Target, a restriction endonuclease type IV Mrr domain-containing protein from Myxococcus virescens (possibly a single domain of it): MKAHHDLLVELHALLQKNGWTHINEGPGAIVLWAHSPGGGPRVIFEAKTLGRHEVHQTRAALAQLFEYRHEHGSKEDELCLVVNRRLSNKRERLLAALGISVIWHDGLRFSTSHGASKTWLTKIVGAR

Starting design, a 64-residue minibinder: SEREEIIEELADLVEDEEDVRFLIALLRRHSDTVSPSKLAFLERRLREIQAESERARARLRALQ

Here is the predicted structure of the unmutated complex.
Amino acid sequence: MKAHHDLLVELHALLQKNGWTHINEGPGAIVLWAHSPGGGPRVIFEAKTLGRHEVHQTRAALAQLFEYRHEHGSKEDELCLVVNRRLSNKRERLLAALGISVIWHDGLRFSTSHGASKTWLTKIVGAR
Amino acid sequence: SEREEIIEELADLVEDEEDVRFLIALLRRHSDTVSPSKLAFLERRLREIQAESERARARLRALQ
């Protein structure tokens, strides 16, 4: 689908449309912060355009997500990886076990795996 | 061949072990914002990878 700048542009527009507030973009437009509607949590999003090295790229993204929460957030902030294609099942299970939500844009819409079941995710991907 | 398959399996397990060790170190650095259950999960995963590596090495020795 898209470079990670384009992923965050699409996500930003969707969040605005769906009642998210305090939407902020970090340097380089690779991280985005927003408050989920209905008294839900703040979510920190990190975008990656996956190439051949899914493990290395997602490892770097995890490091960035944990660092941003440590520096700018709190333990209640949710962490979400935003990618341009679905990760392998093995990688998704690992991320889910670490409490990291994953969404991907297939060129038409954002999706999540059935292993991620958080209320604020349904407000990004709709009914799945 | 079976030997080549086991060697590839071991290479994958080495990569998995390196990945999990990195994530353990990462979560330890951020322990004040990370549930202890996440670290425990990774430590269990590390032990599983190590056991799989031992079994794969034993299979490889049996072919020699």

The site on the target is mostly helical. Val55, Leu62, Ala63, Phe66, Leu94, Ala97 and Leu98 provide nonpolar surface. Arg59, Lys90 and Arg91 supply positive charge at one end, and Glu67, Arg69, His70 and the loop residue Lys75 lie toward the other. The binder presents two helices and their connecting loop. All structures here are predicted, and every verdict on binding is computed from them rather than measured.

The first mutant combines Asp19Glu, Lys38Arg and Ala62Leu. Binder Asp19 forms salt bridges with target Arg59 and Arg91 and rests against Val55, Lys38 lies on target Leu98, and Ala62 has no steady contact. This variant is thought to be far less able to bind than the start. Glu19 keeps the salt bridges but leaves target Val55, while Arg38 adds a hydrogen bond to the backbone of target Ala97. Binder Leu26 also loses target Leu62. The longer side chains may disturb the fit, though the contacts hardly explain so large a drop.

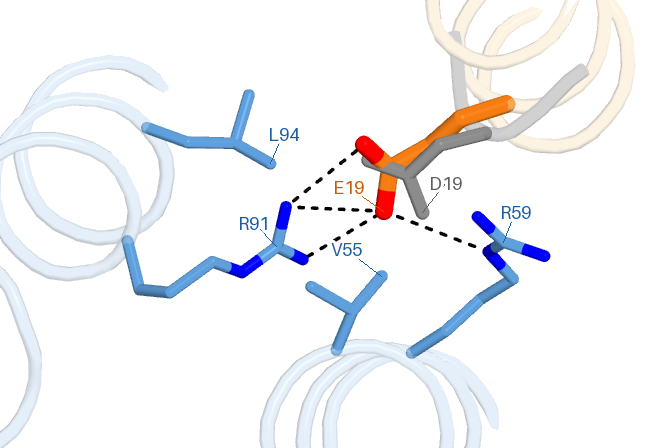
Asp19Glu near target Val55, Arg59, Arg91 and Leu94, with the old side chain in gray, the new one in orange and target residues in blue. Each close-up shows one of several predicted models, with close polar atoms joined by dashes; the description keeps to bonds found in a majority of the models.

Next come Leu27Phe and Glu48Asp. Leu27 in the first helix touches target Phe66, while Glu48 in the second has no steady partner. The result is likely a better binder than the start, and both replacements are carried forward. Phe27 reaches target Leu98 as well as Phe66, although binder Thr33 loses a backbone hydrogen bond to target Arg69. Asp48 stays off the interface, so the larger ring spanning the nonpolar patch is the plausible, if unisolated, cause.

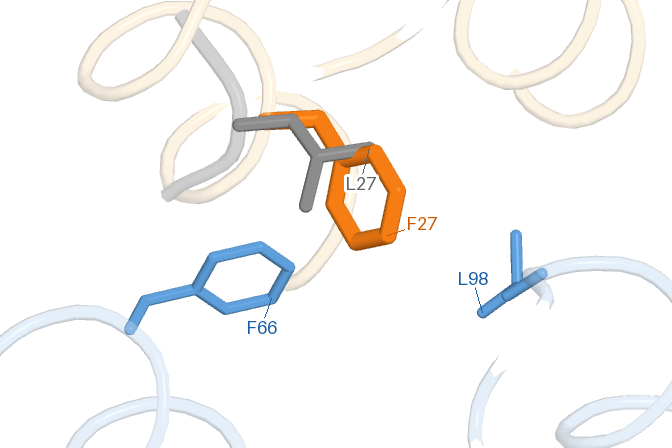
Leu27Phe beside target Phe66 and Leu98.

Leu10Val and Lys38Leu alter a residue with no steady contact and the lysine lying on target Leu98. Predicted binding shows a large loss relative to the best design so far. Neither new residue holds a contact, and the pose shifts: the binder gains a salt bridge from Asp12 to target Lys90, but Leu26 and Thr33 slip off target Leu62 and Lys75. Leucine may lack the reach of lysine, or the smaller Val10 may unsettle the binder itself.

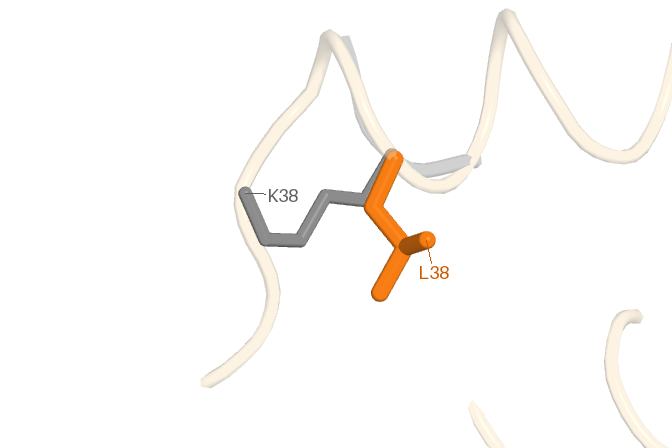
Lys38Leu, with the old binder laid onto the new pose and no target residue close enough to draw.

Another mutant pairs Ile7Arg, away from the interface, with His30Leu, where the histidine sits against target Phe66 and His70. Against the best design so far, the pair is predicted to leave binding about unchanged, and it is not kept. Leu30 holds those contacts and adds target Glu67, which also forms a salt bridge with binder Arg29. Contacts with target Val55, Leu62 and Lys75 drop away, so gains and losses may cancel.

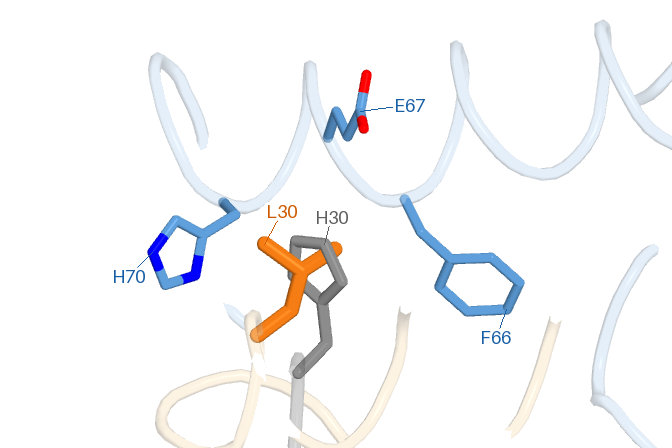
His30Leu among target Phe66, Glu67 and His70.

Asp19Glu, Phe22Ser and Thr33Asn change the aspartate between target Arg59 and Arg91, the ring against target Arg59, and the loop residue touching target Lys75. The variant is expected to be much less able to bind. The prediction cannot place it on the target reliably, so there are no new contacts to read. Serine gives up most of the ring's packing surface, but any of the three could be responsible.

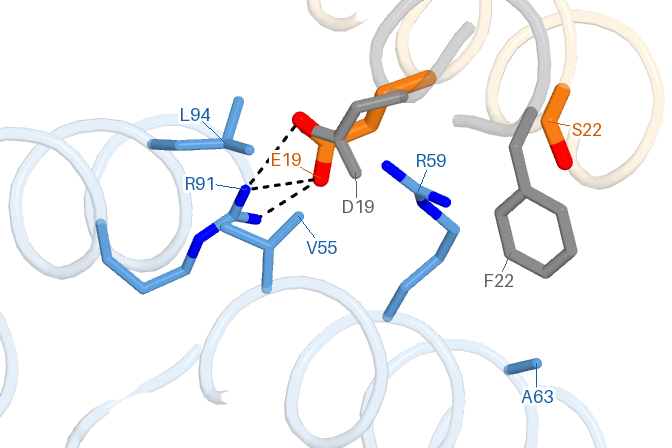
Asp19Glu and Phe22Ser, with target Val55, Arg59, Ala63, Arg91 and Leu94.

Leu23Phe, Phe27Tyr and Leu42Tyr all involve the nonpolar patch. Leu23 only grazes target Arg59, Leu62, Leu94 and Leu98, Phe27 covers target Phe66 and Leu98, and Leu42 meets target Leu98. This is likely a far poorer binder than the best design so far. Phe23 settles onto target Leu62, Leu94 and Leu98, and Tyr27 keeps the old partners. However, Tyr42 makes only glancing contact, and binder Lys38 and Phe41 lose target Leu98 and Leu94. The added bulk and hydroxyl groups may push the second helix away.

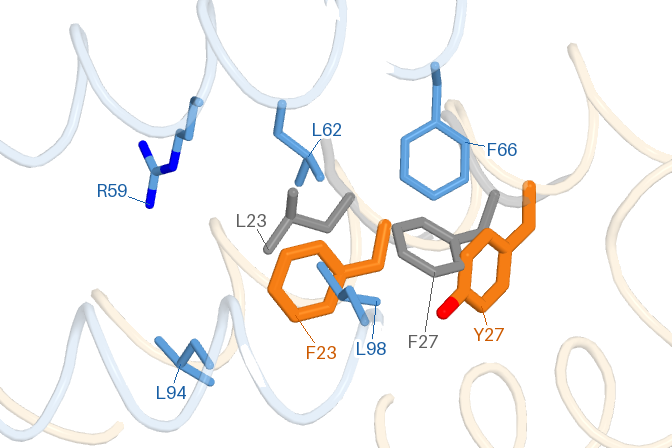
Leu23Phe and Phe27Tyr, with target Arg59, Leu62, Phe66, Leu94 and Leu98.

Phe27Lys and Lys38Glu replace two residues that share target Leu98, with Phe27 also touching target Phe66. The computed result is a large loss of binding. No dependable bound arrangement emerges. Burying a lysine against nonpolar side chains is probably costly, and the charge reversal at binder position 38 may add to that.

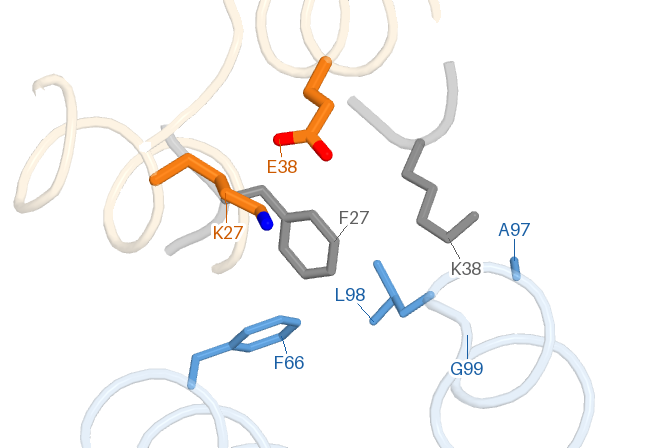
Phe27Lys and Lys38Glu near target Phe66, Ala97, Leu98 and Gly99.

Phe22Tyr, Thr33Lys and Lys38Arg change residues resting on target Arg59, Lys75 and Leu98, respectively. Together they are predicted to make a much poorer binder. Again the model finds no convincing way to dock it. Lys33 could be repelled by target Arg69 and Lys75, but without a reliable structure that is a guess.

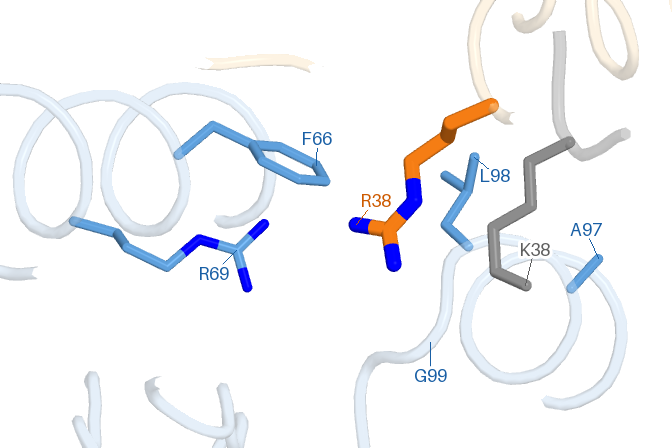
Lys38Arg, with target Phe66, Arg69, Ala97, Leu98 and Gly99.

Leu23Phe and His30Leu now appear with Ala25Pro. Leu23 skims the nonpolar patch, His30 touches target Phe66 and His70, and Ala25 has no steady contact. This variant is thought to be better able to bind, and with all three replacements it becomes the best design so far. Phe23 packs against target Arg59, Leu62 and Leu98, Leu30 adds target Glu67, and binder Glu15 picks up target Val55 and Lys90. A few contacts go, including that of binder Phe41 with target Leu94.

Fuller packing by Phe23 is an attractive explanation. Still, it previously appeared in a losing combination and Leu30 in a neutral one, so context matters. Pro25 has no steady contact, but proline can bend a helix and may contribute that way.

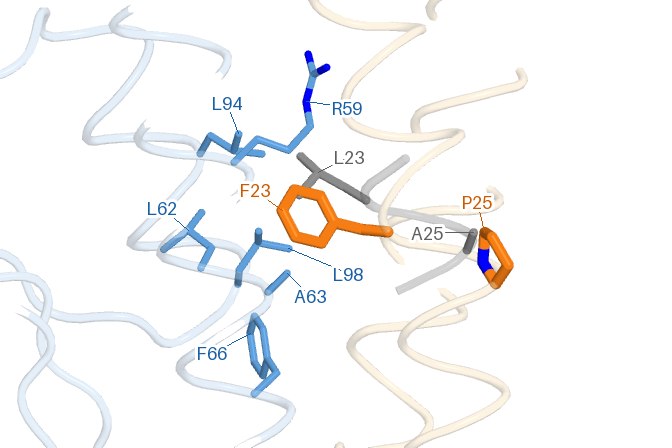
Leu23Phe and Ala25Pro, with target Arg59, Leu62, Ala63, Phe66, Leu94 and Leu98.

Thr33Leu and Lys38Gln follow. In the updated design, Thr33 makes a backbone hydrogen bond to target Arg69 and touches His70 and Lys75, while Lys38 lies on target Leu98 and hydrogen bonds to the backbone of Ala97. The mutant is likely a far poorer binder. Leu33 preserves the loop contacts, but Gln38 trades both of the lysine's interactions for a hydrogen bond to the backbone of target Leu98. That lost packing is the most visible suspect.

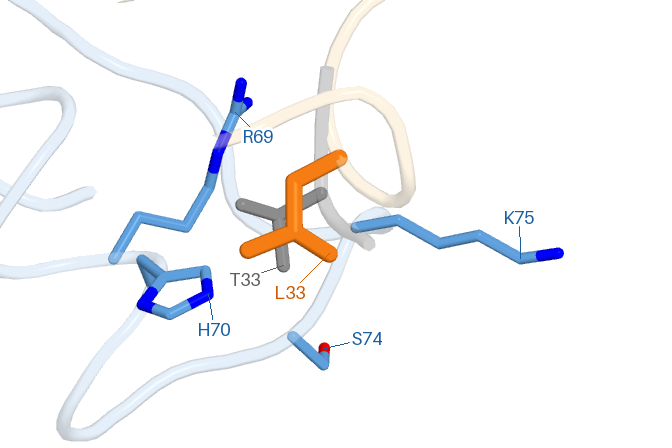
Thr33Leu beside target Arg69, His70, Ser74 and Lys75.

Arg45Phe and Arg57Lys affect second-helix residues with no steady target contact. Predicted binding comes out level with the best design so far, which stays in place. Phe45 just brushes target Leu94, Lys57 finds no partner, and binder Glu15 loses its salt bridge to target Lys90. The ring seems too peripheral to add useful packing.

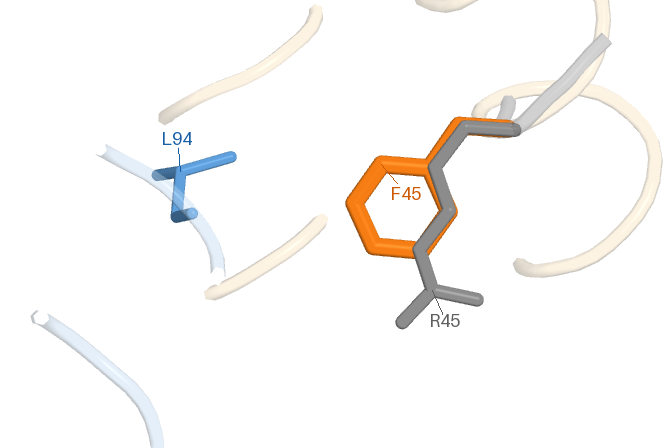
Arg45Phe near target Leu94.

In Leu26Ser with Thr33Gln, the old leucine lies against target Ala63 and Glu67, and the threonine meets target Arg69, His70 and Lys75. The pair is predicted to weaken binding greatly. Gln33 gains another hydrogen bond to target Arg69 and reaches Phe66, though it leaves Lys75. Ser26 loses steady contact altogether. The likely lesson is that extra loop interactions do not make up for a gap along the first helix.

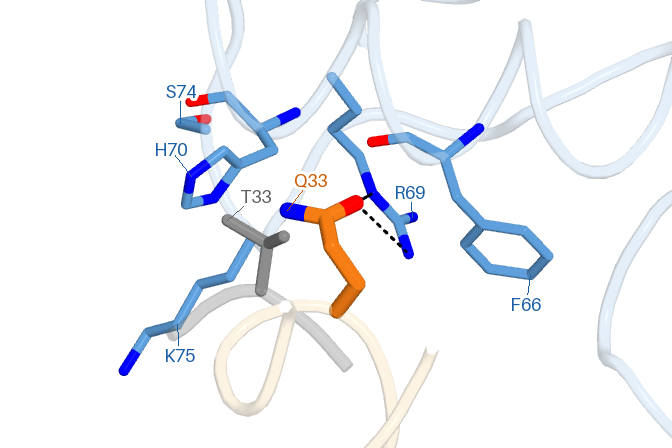
Thr33Gln among target Phe66, Arg69, His70, Ser74 and Lys75.

Leu26Glu and Phe27Arg replace neighbors that cover target Ala63, Glu67, Phe66 and Leu98. The variant is expected to be far less able to bind. Its placement is too uncertain to assign contacts. Both replacements put charge into the packed center, and Glu26 would probably also face the like charge of target Glu67.

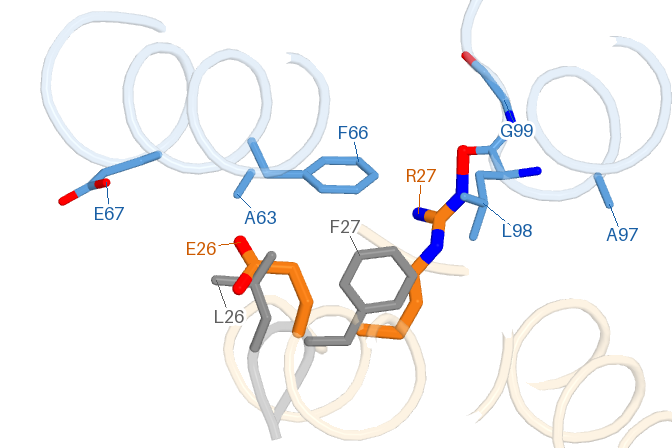
Phe27Arg and Leu26Glu, with target Ala63, Phe66, Glu67, Ala97 and Leu98.

Another mutant carries Glu15Asp, Lys38Leu and Arg45Phe. Glu15 touches target Val55 and pairs with Lys90, Lys38 engages target Ala97 and Leu98, and Arg45 has no steady partner. This is likely a poorer binder than the best design so far. Asp15 merely grazes target Arg59, Phe45 stays clear, and binder Phe23 loses target Leu98. Leu38 still packs on target Leu98, but its side chain cannot hydrogen bond to Ala97, which may be part of the cost.

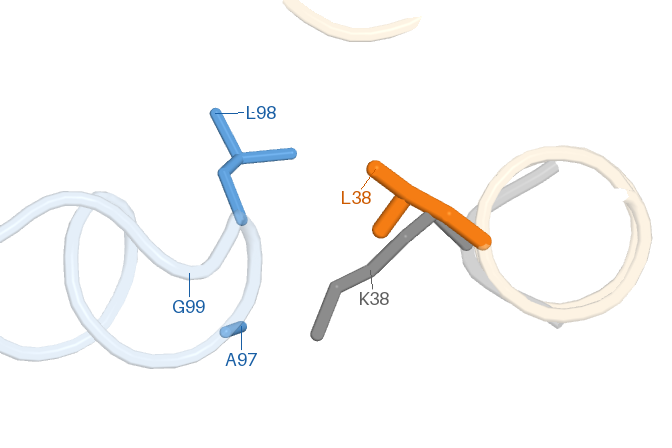
Lys38Leu beside target Ala97, Leu98 and Gly99.

Asp12Ser, Arg29Gln and Lys38Tyr alter an aspartate at the fringe of target Lys90, an arginine paired with target Glu67, and the lysine at target Ala97 and Leu98. The modelled result is a large loss of binding. Ser12 hydrogen bonds to target Lys90, but Gln29 loses the salt bridge, and Tyr38 keeps the packing without the hydrogen bond. Those lost polar interactions may outweigh the gains.

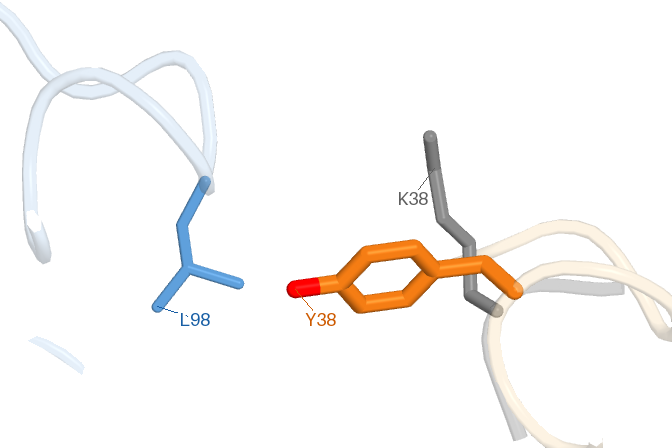
Lys38Tyr near target Leu98, with the old binder laid onto the new pose.

Asp16Ala, Asp19Glu and Phe41Leu come next. Asp16 pairs with target Lys90, Asp19 pairs with target Arg59 and Arg91 and touches Leu94, and Phe41 rests on target Ala97. The mutant is predicted to bind less well than the best design so far. Glu19 keeps its partners, whereas Ala16 and Leu41 lose theirs, and binder Leu42 comes off target Leu98. A missing salt bridge and a looser second helix could both contribute.

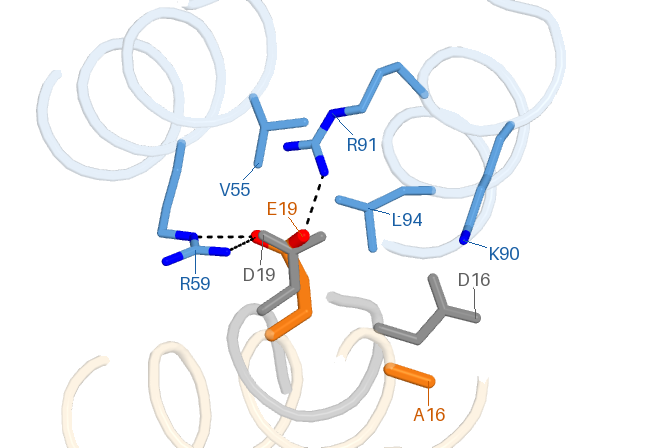
Asp19Glu and Asp16Ala, with target Val55, Arg59, Lys90, Arg91 and Leu94.

Phe22Tyr and Leu30Ala change the ring on target Arg59 and Ala63 and the leucine on target Phe66, Glu67 and His70. This variant is thought to be much less able to bind. Tyr22 retains the ring's contacts, while Ala30 reaches only target His70. Uncovering target Phe66 is the more obvious cost, though the new hydroxyl cannot be cleared of blame.

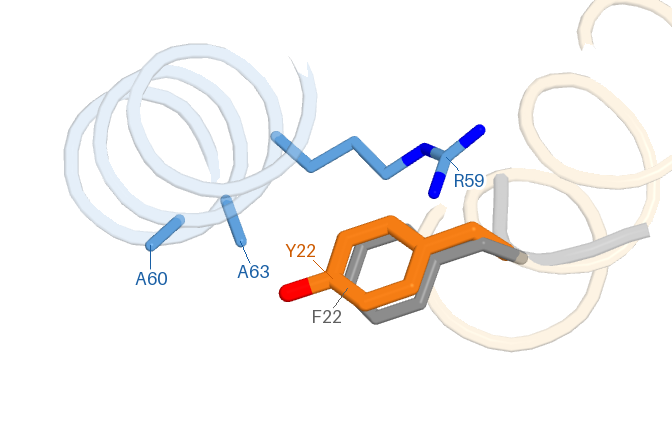
Phe22Tyr beside target Arg59, Ala60 and Ala63.

Glu15Asp, Phe22Lys and Glu52Arg replace the glutamate at target Val55 and Lys90, the ring at target Arg59 and Ala63, and a residue with no steady contact. Binding is likely on par with the best design so far, so the mutant is not kept. Asp15 holds target Val55 and swaps the salt bridge for a backbone hydrogen bond to Arg59. Lys22 still lies along target Arg59, and binder Phe23 takes over Ala63. The long lysine chain may stand in for some of the ring's packing.

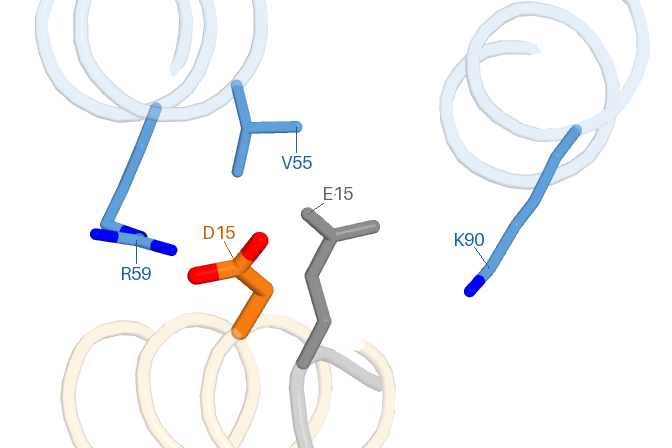
Glu15Asp near target Val55, Arg59 and Lys90.

The best design overall carries Leu23Phe, Ala25Pro, Leu27Phe, His30Leu and Glu48Asp. It is predicted to bind better than the start, with a confidently modelled interface.

Final design: SEREEIIEELADLVEDEEDVRFFIPLFRRLSDTVSPSKLAFLERRLRDIQAESERARARLRALQ

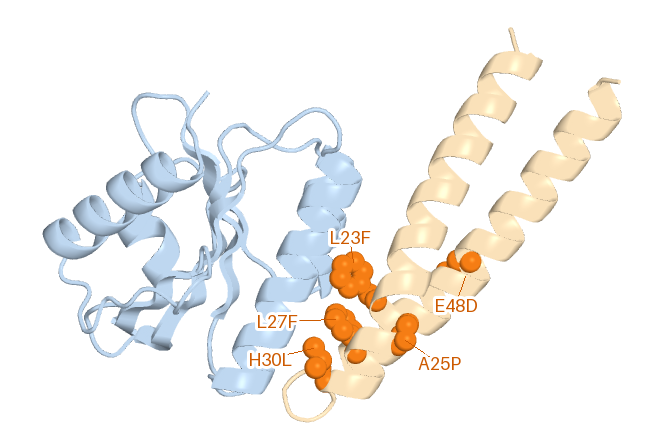
The whole final complex, with the target in pale blue, the binder in pale orange and side chains that differ from the start as orange spheres.

For this target, the predictions favor a substantial nonpolar face on the binder's first helix. Phe23 and Phe27 cover target Leu62, Phe66 and Leu98, while Leu26 and Leu30 extend the packing to target Ala63, Glu67 and His70. Val34, Phe41 and Leu42 support it from the loop and second helix. Around that center, the models favor acidic residues facing target Arg59, Lys90 and Arg91, particularly binder Asp16 and Asp19, and Arg29 facing target Glu67. Binder positions 15 and 22 allow some variation, since aspartate and lysine there are tolerated in one combination.

The predictions argue against charge at binder positions 26 and 27, small side chains at 26 and 30, and tyrosines crowded around target Leu98. They also favor keeping Asp19, Thr33 and Lys38, because every mutant that replaces one of them is predicted to bind worse, even when the contacts look preserved. All those replacements come in combinations, so the evidence for any single position is suggestive rather than conclusive.